Changing a nanobody against a bacterial SCP orthologue domain

The target is a bacterial SCP orthologue domain-containing protein from Actinomycetes, possibly one domain of it: MARALDETRARAALAEFARAGTLARADLFLAARYALAELERLHPGRSVEVRLPPAGAVQVIAGPTHTRGTPPNVVECRPQVWLQLALGLRSWQDACASGDVQWSGTRADLSAYVPYLDKE

The starting binder, a nanobody of 117 residues, is: EVQLVESGGGLVQPGGSLTLSCAASGFTISNRPLAWYRQAPGKKRELVAFILNRRFIVYMDSVKGRFTISRDNAKNSVYLQMNSLRAEDTAVYYCAAFNPLLGQESWGQGTLVTVSS

Modelled complex:
């Protein structure tokens, strides 16, 4: 099945990323999209958008949706940075302090939601 | 100095079991990605098992259900339990530790596993 094959390839790419710290572009985007899909599966909702351009974006986490007149809840970073966080290779605090993660909105502190690619 | 030392290899009959051990010194394995690789004569080195933590483990397809990787951070060691061994598992087995943020790797010298009647 295409989804089962995608998960197998994504997990192999995640292992290579955890080993080498880098991935070829196609594998990086596959792993990043898988990481976003897993975040959504674990924390369904529409209160926070996580953006990893150009690989993709998802909305996650239960709670109120964006209210007009307040900043939207957005997290943005490069795909490789998100993989570092999702795999637990790097802390949320370090990535934010370095400027590699940019976030805005009152609910966009995702320190409690990373890492998460350690299920099974 | 940074070292990884494998042990536990040897000659075993098909269907048998072995436990490989890898002791790290000069660094702690805590929070480090770890792996076992193998290389049969004339073949490329291939990943056998990878462990980031107890919940993120990857195995090559041919060893799933037969091999188990584990780590013991208190003993600064990583293990590979190999069951139901087959002739095609014959190889030199290498322990490896990685630092992906710095792009660094450390490798052991290898331990030979021979599966033969």
């Amino acid at each position: 099945m295409a989804r089962a094959l995608d998960e197998t390839r994504a997990r192999a790419a995640l292992a290579e990323f955890a080993r080498a710290g880098t991935l070829a572009r196609a594998d990086l985007f596959l792993a990043a999209r898988y990481a976003l899909a897993e975040l959504e599966r674990l924390h369904p909702g529409r209160s926070v958008e996580v953006r990893l351009p150009p690989a993709g974006a998802v909305q996650v986490i239960a709670g109120p949706t964006h209210t007009r007149g307040t900043p939207p809840n957005v997290v943005e970073c490069r795909p490789q940075v998100w993989l570092q966080l999702a795999l637990g290779l790097r802390s949320w605090q370090d990535a934010c302090a370095s400027g590699d993660v940019q976030w805005s909105g009152t609910r966009a502190d995702l320190s409690a939601y990373v890492p998460y690619l350690d299920k099974e | 100095e940074v070292q990884l030392v494998e042990s536990g290899g040897g000659l075993v009959q098909p269907g048998g079991s072995l436990t490989l051990s890898c002791a790290a010194s000069g660094f702690t394995i805590s929070n480090r990605p770890l792996a076992w690789y193998r290389q049969a004569p004339g073949k490329k080195r291939e990943l056998v098992a990878f462990i980031l933590n107890r919940r993120f483990i990857v195995y090559m397809d041919s060893v799933k259900g037969r091999f188990t990787i584990s780590r013991d951070n208190a003993k600064n060691s990583v293990y590979l339990q190999m069951n139901s061994l087959r002739a095609e598992d014959t190889a030199v087995y290498y322990c490896a530790a990685f630092n992906p943020l710095l792009g660094q790797e450390s490798w052991g010298q290898g331990t030979l596993v021979t599966v033969s009647s």

Numbering is sequential along each chain, not by an antibody scheme. The site includes the target's helical Arg11, Leu14, Ala15, Ala18, Arg19 and Leu87, and its loop residues Leu89, Asp118 and Lys119. The nanobody meets this mix of nonpolar and charged surface mostly through two binding loops, CDR2 and CDR3.

All structures and effects on binding here are computed by a predictive model, not measured in a laboratory. Each mutant is built from and compared with the baseline, the best design so far, and all changes are in the binder.

So, is p.Arg55Gly with p.Phe56Tyr and p.Phe98Pro bad news for binding? Yes, predicted binding suffers badly. In the baseline, the binder's Arg55 lies against target Asp118 and Lys119, its Phe56 against target Leu14, Ala15 and Leu87, and its Phe98 against target Arg19. The mutant cannot be placed reliably, and disturbing any of these patches could be responsible.

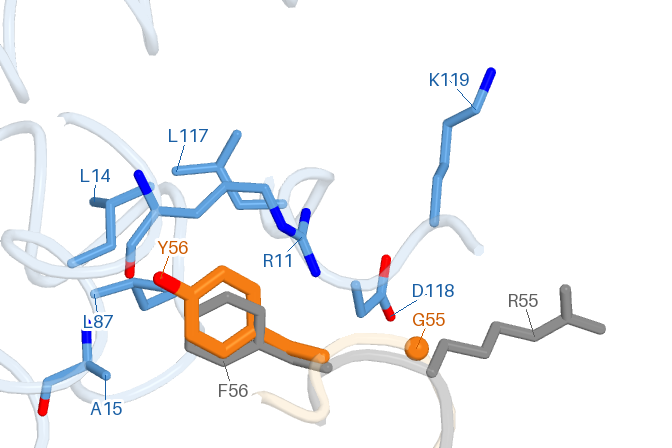
Changes p.Phe56Tyr and p.Arg55Gly are overlaid on the baseline pose, with old side chains gray, new ones orange, and target residues, including Leu14 and Asp118, blue. These views use one predicted model apiece and draw its polar contacts as dashes; the text follows the consensus of the predictions, so the two can differ.

Where would you sort p.Pro100Val with p.Leu101Pro: stronger binder, weaker binder, or no change? Much weaker, says the prediction. The original proline touches target Ala18 and Leu89, and the leucine touches target Gln84. Moving a proline along CDR3 may reshape the loop, but no dependable pose shows how.

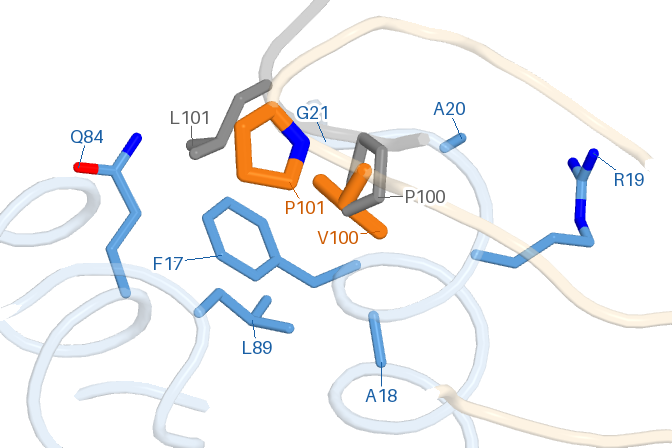
Changes p.Pro100Val and p.Leu101Pro appear with target Ala18, Gln84 and Leu89.

If you try p.Phe50Tyr with p.Ile57Thr, what do you anticipate? A steep predicted decline, with the pose uncertain. Binder Phe50 covers target Ala15, Ala18 and Arg19, where an added hydroxyl might be hard to accommodate. Binder Ile57 hydrogen-bonds to target Arg11 through its backbone, which threonine could also do, though that does not clear it of blame.

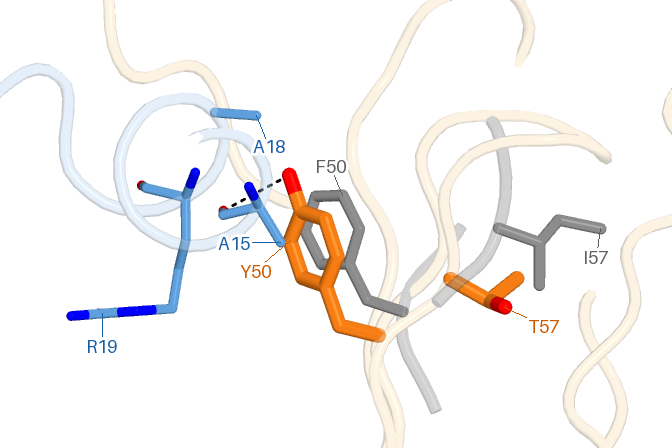
Changes p.Phe50Tyr and p.Ile57Thr appear with target Ala15, Ala18 and Arg19.

Should p.Phe98Gln with p.Pro100Thr count as a gain-of-binding mutant? No, it is predicted to lose binding. Polar side chains replace nonpolar ones that rest on target Arg19, Ala18 and Leu89. Poorer packing is plausible, although the new contacts are unresolved.

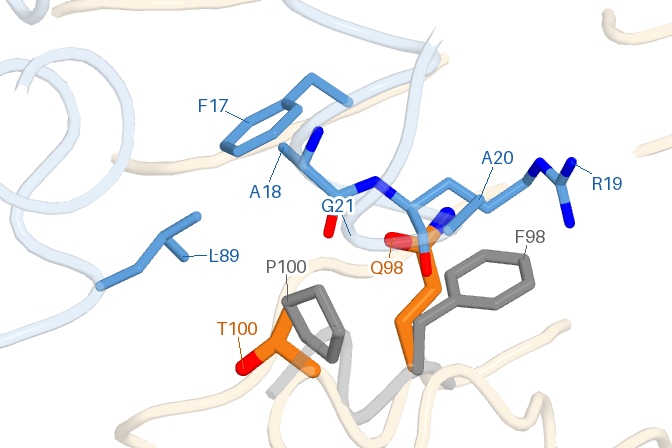
Changes p.Pro100Thr and p.Phe98Gln are overlaid on the baseline pose by target Ala18 and Arg19.

Is p.Leu52Thr with p.Val58Glu bad news? No, the prediction is about neutral. Binder Thr52 only grazes target Ala18 and Leu87, whereas leucine sits against the latter. Binder Glu58 keeps valine's contact with target Ala15 and adds a salt bridge to target Arg11. Elsewhere, contacts form with target Gly88, Pro115 and Leu117, while binder Arg55 stops packing against target Asp118. Gains and losses may cancel, and the starting design remains the baseline.

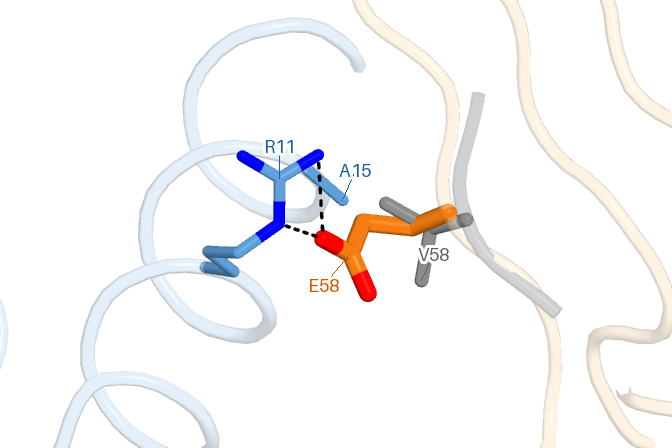
Change p.Val58Glu appears with target Arg11 and Ala15.

Stronger, weaker or unchanged: where do p.Arg32Tyr, p.Leu101Pro and p.Glu105Asp together belong? Weaker, as modelled. Binder Arg32 has no steady partner, the leucine touches target Gln84, and the glutamate forms a salt bridge with target Arg19. The shorter aspartate might struggle to reach, but without a trustworthy pose that is conjecture.

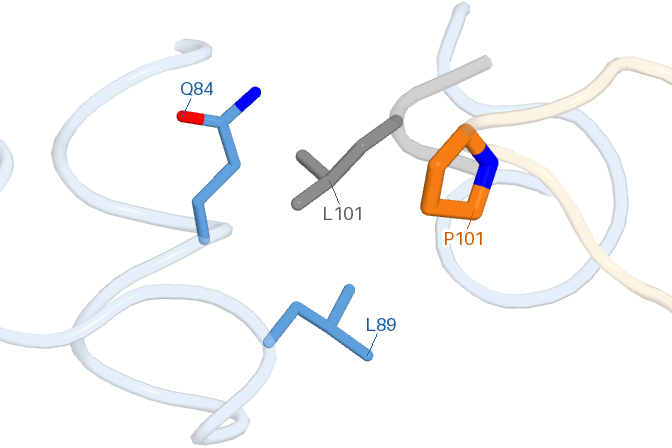
Change p.Leu101Pro appears with target Gln84 and Leu89.

What would you expect from p.Asn53Arg, p.Arg54Gly and p.Pro100Ala? An improvement in predicted binding. Where asparagine only brushes target Asp118, the long, positive Arg53 of the binder forms a salt bridge with it and lies against target Gly88. Binder Gly54 lightly touches the same aspartate, replacing an arginine with no steady contact. Binder Ala100 skims target Phe17 through Gly21, giving up proline's firmer packing.

Binder Leu52 also gains target Asp118, while the binder's Phe50, Arg55 and Phe56 lose some packing. The salt bridge is an attractive explanation, but no change is tested alone. All three carry forward as the new baseline.

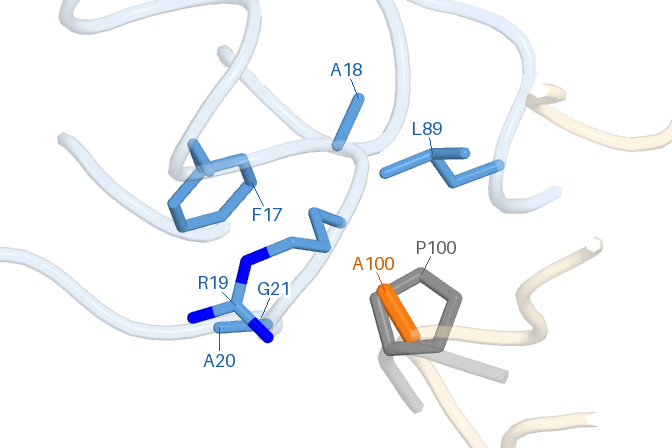
Change p.Pro100Ala appears with target Phe17 through Gly21 and Leu89.

Does p.Leu101Pro with p.Gln104Thr qualify as a gain of binding? No, it brings a large predicted loss. Proline gives up the leucine's contacts with target Gln84 and Arg90, and binder position 104 has no steady contact before or after. These contacts alone do not establish why the loss is so large.

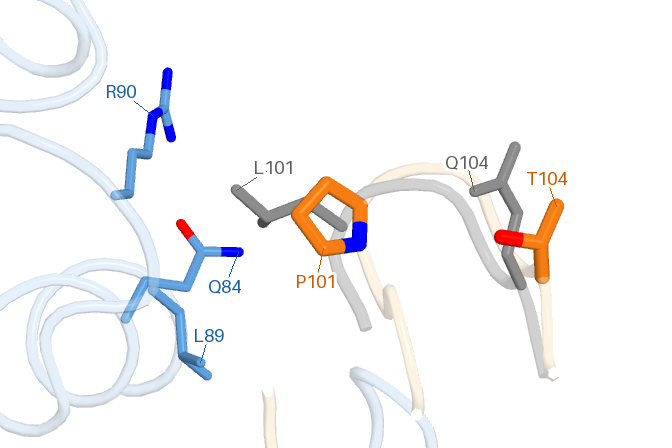
Changes p.Leu101Pro and p.Gln104Thr appear with target Gln84, Leu89 and Arg90.

Is p.Asn31Gly with p.Leu101Pro bad news for binding? No, good news: predicted binding rises greatly. Neither new residue steadily touches the target, and the leucine's contacts vanish again. Elsewhere, though, binder Phe50 regains target Arg19, binder Leu52 reaches target Ala18, and the backbone of binder Arg53 hydrogen-bonds to target Asp118. Binder Pro33 loosens from target Ala18, and binder Arg55 from target Glu120.

The effect seems indirect, perhaps through loop shape. The same proline now features in opposite outcomes, so the accompanying change matters. Both changes enter the baseline.

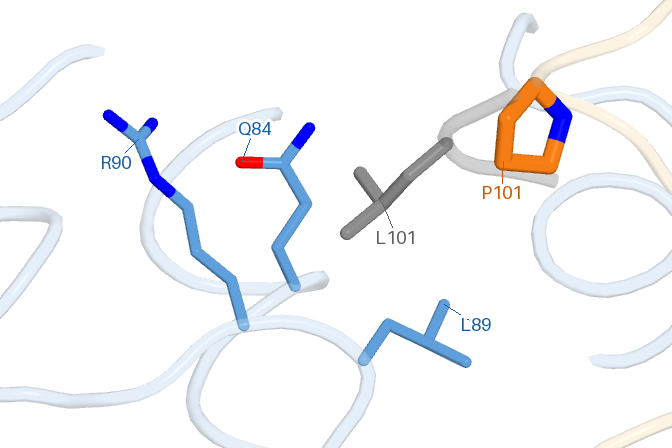
Change p.Leu101Pro appears with target Gln84, Leu89 and Arg90.

Which bin takes p.Gly54Asp with p.Val58Asn: stronger, weaker or no change? Far weaker in the prediction, with no settled pose. The glycine's backbone hydrogen-bonds to target Asp118, so an aspartate there could meet charge repulsion. Asparagine, meanwhile, replaces a valine resting on target Arg11 and Ala15.

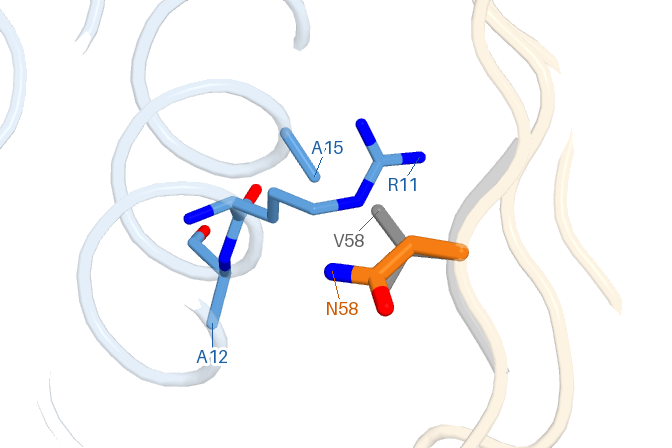
Change p.Val58Asn is overlaid on the baseline pose by target Arg11, Ala12 and Ala15.

Suppose you try p.Pro33Ala with p.Phe56Val: what happens? Computed binding declines sharply. The proline only grazes target Ala18, but the phenylalanine spans target Arg11, Leu14, Ala15, Leu87 and Asp118. Valine probably cannot fill that space, though the mutant's placement is uncertain.

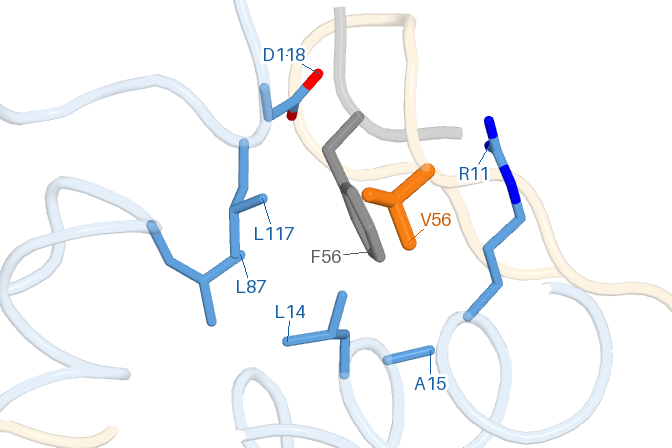
Change p.Phe56Val appears with target Leu14, Ala15 and Leu87.

Should we call p.Gly54Pro with p.Ala100Gly a gain-of-binding mutant? No, it loses heavily in predicted binding. Proline restricts the backbone and lacks the amide hydrogen that glycine can offer target Asp118. The other change removes the methyl group of an alanine resting on target Ala20. Either could matter, and no reliable pose separates them.

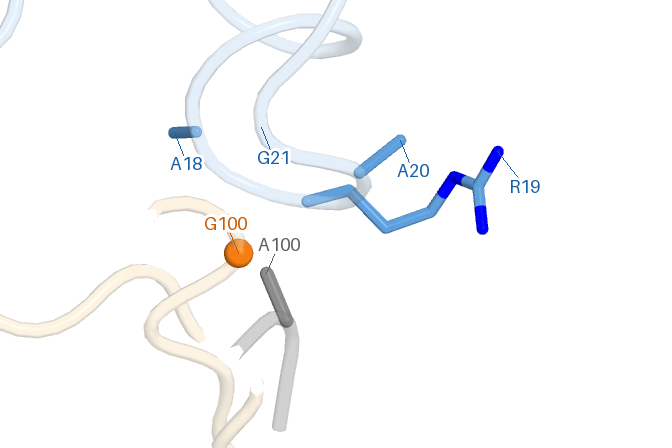
Change p.Ala100Gly appears with target Ala18 through Gly21.

Does p.Phe50Asp with p.Phe56Met spell trouble? Yes, modelled binding suffers severely, and the pose becomes doubtful. Both rings lie on the target helix around Ala15. Trading one for a short acid and the other for a flexible chain likely sacrifices broad nonpolar packing.

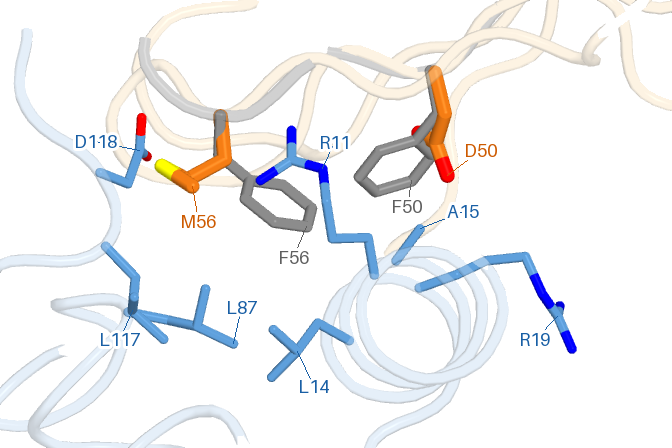
Changes p.Phe56Met and p.Phe50Asp are overlaid on the baseline pose by target Leu14, Ala15 and Arg19.

How would you sort p.Phe50Leu with p.Arg53His: stronger, weaker or the same? Much weaker, by prediction. Binder Arg53 now pairs with target Asp118 and hydrogen-bonds to the target backbone at Leu87, Gly88 and Asp118. Histidine, shorter and mostly neutral, is unlikely to match that, and leucine offers the helix less surface than phenylalanine. Neither can be placed with confidence.

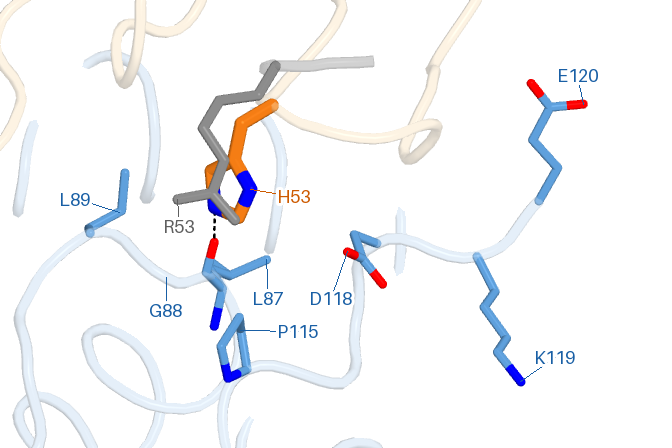
Change p.Arg53His appears with target Leu87, Gly88 and Asp118.

What do you anticipate from p.Gly31Asn, p.Arg53Asn and p.Gln104Ser? A large predicted decline, with no clear pose. The first two restore starting residues. Only the arginine has steady target contacts to lose, which makes it a suspect, but we have seen that positions without contacts can matter too.

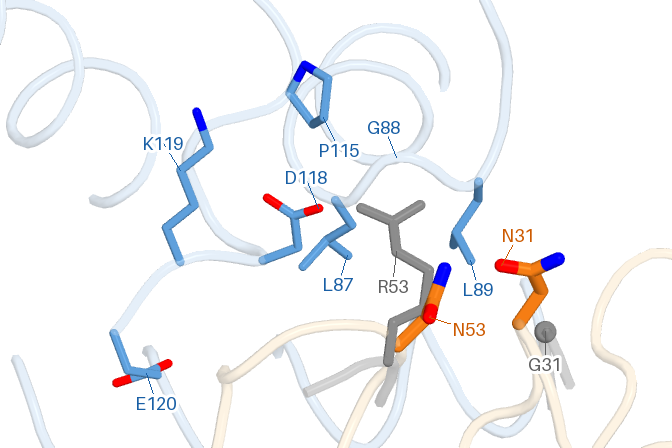
Changes p.Arg53Asn and p.Gly31Asn appear with target Gly88 and Asp118.

Is p.Arg53Phe with p.Val58Tyr a gain-of-binding mutant? No, computed binding falls a long way. Phenylalanine has bulk but lacks the charge and side-chain hydrogen bonds that arginine offers target Asp118. Tyrosine may crowd valine's spot beside target Arg11 and Ala15, although the new arrangement is unresolved.

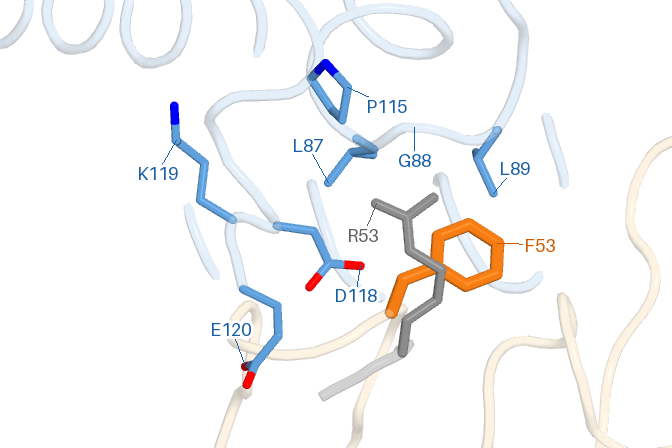
Change p.Arg53Phe appears with target Leu87, Gly88 and Asp118.

Are p.Arg55Glu, p.Phe56Lys and p.Val58Trp bad news together? Yes, predicted binding suffers greatly, leaving no credible pose. Binder Arg55 uses its backbone to bond with target Asp118 and Lys119, and glutamate would bring negative charge near that aspartate. Lysine would put charge into the ring's largely nonpolar seat, and tryptophan may be too big for valine's.

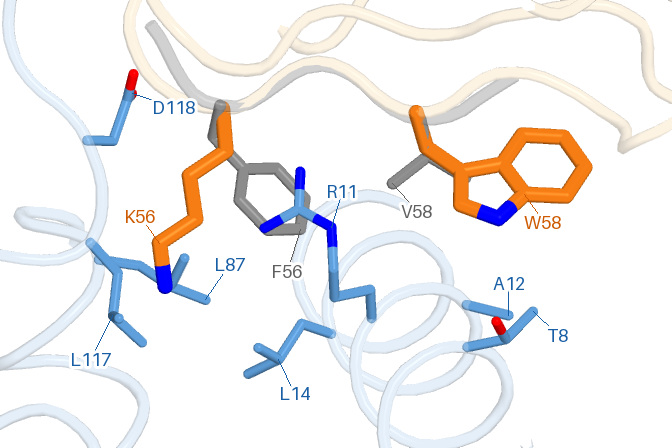
Changes p.Phe56Lys and p.Val58Trp are overlaid on the baseline pose by target Arg11, Leu14 and Leu87.

Do p.Pro33Phe, p.Arg53Asn and p.Val58Ile make a stronger binder, a weaker one, or no difference? A far weaker one, as modelled. Isoleucine is a modest step from valine, but phenylalanine adds bulk near target Ala18, and asparagine cannot form the salt bridge to target Asp118. With the placement uncertain, we cannot divide the blame.

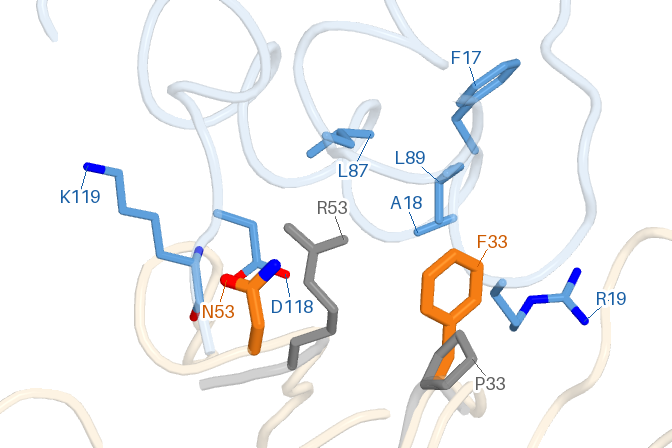
Changes p.Arg53Asn and p.Pro33Phe are overlaid on the baseline pose by target Ala18 and Asp118.

If you try p.Leu52Lys, p.Arg53Asn and p.Phe98Asp, what follows? A steep drop in predicted binding, without a dependable pose. Besides removing the arginine, this puts charges where leucine nestles among target Ala18, Leu87 and Leu89, and where phenylalanine leans on target Arg19. Aspartate could in principle pair with that residue, but any such benefit appears insufficient.

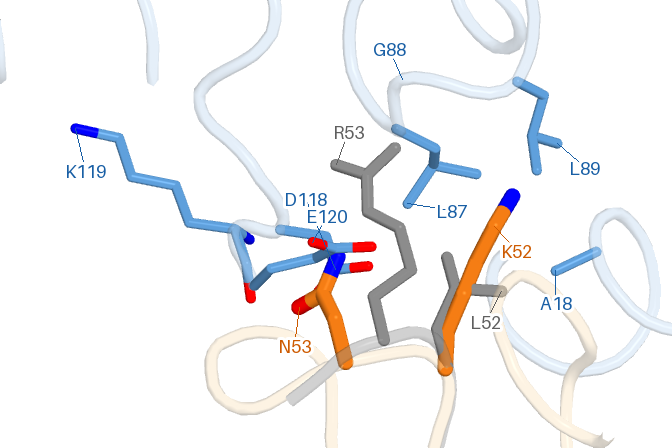
Changes p.Arg53Asn and p.Leu52Lys are overlaid on the baseline pose by target Ala18, Leu87 and Asp118.

The best design overall carries p.Asn31Gly, p.Asn53Arg, p.Arg54Gly, p.Pro100Ala and p.Leu101Pro. It is predicted to bind far better than the start, with a confidently modelled interface. Its sequence is: EVQLVESGGGLVQPGGSLTLSCAASGFTISGRPLAWYRQAPGKKRELVAFILRGRFIVYMDSVKGRFTISRDNAKNSVYLQMNSLRAEDTAVYYCAAFNAPLGQESWGQGTLVTVSS

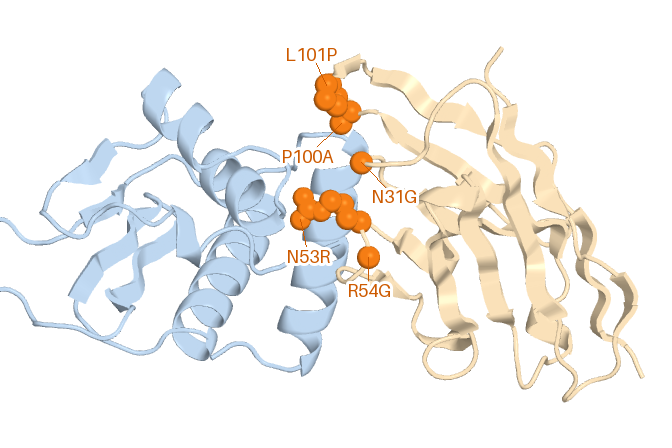
The whole final complex shows the target in pale blue, the binder in pale orange, and side chains that differ from the start as orange spheres.

What, then, does this target want? The predictions favor an interface carried by CDR2. Binder Arg53 supplies reach, positive charge and hydrogen bonds around target Gly88 and Asp118, while the binder backbone from 53 to 56, with glycine at 54, also bonds to that aspartate. Alongside, they favor phenylalanines at binder positions 50 and 56 and leucine at 52, covering target Leu14, Ala15, Ala18 and Leu87. Valine suits binder position 58, though glutamate is tolerated in the starting design when paired with threonine at 52.

In CDR3, the favored design holds target Arg19 with a ring at binder position 98 and a glutamate at 105, and sets a small alanine at 100 against target Ala20. The binder's Gly31 and Pro101 are favored together, despite making no steady contact.

The predictions disfavor mutants that replace the binder's Arg53 or Gly54, or make its interface phenylalanines smaller or more polar. Since every mutant combines changes, each of these single-position preferences remains an inference.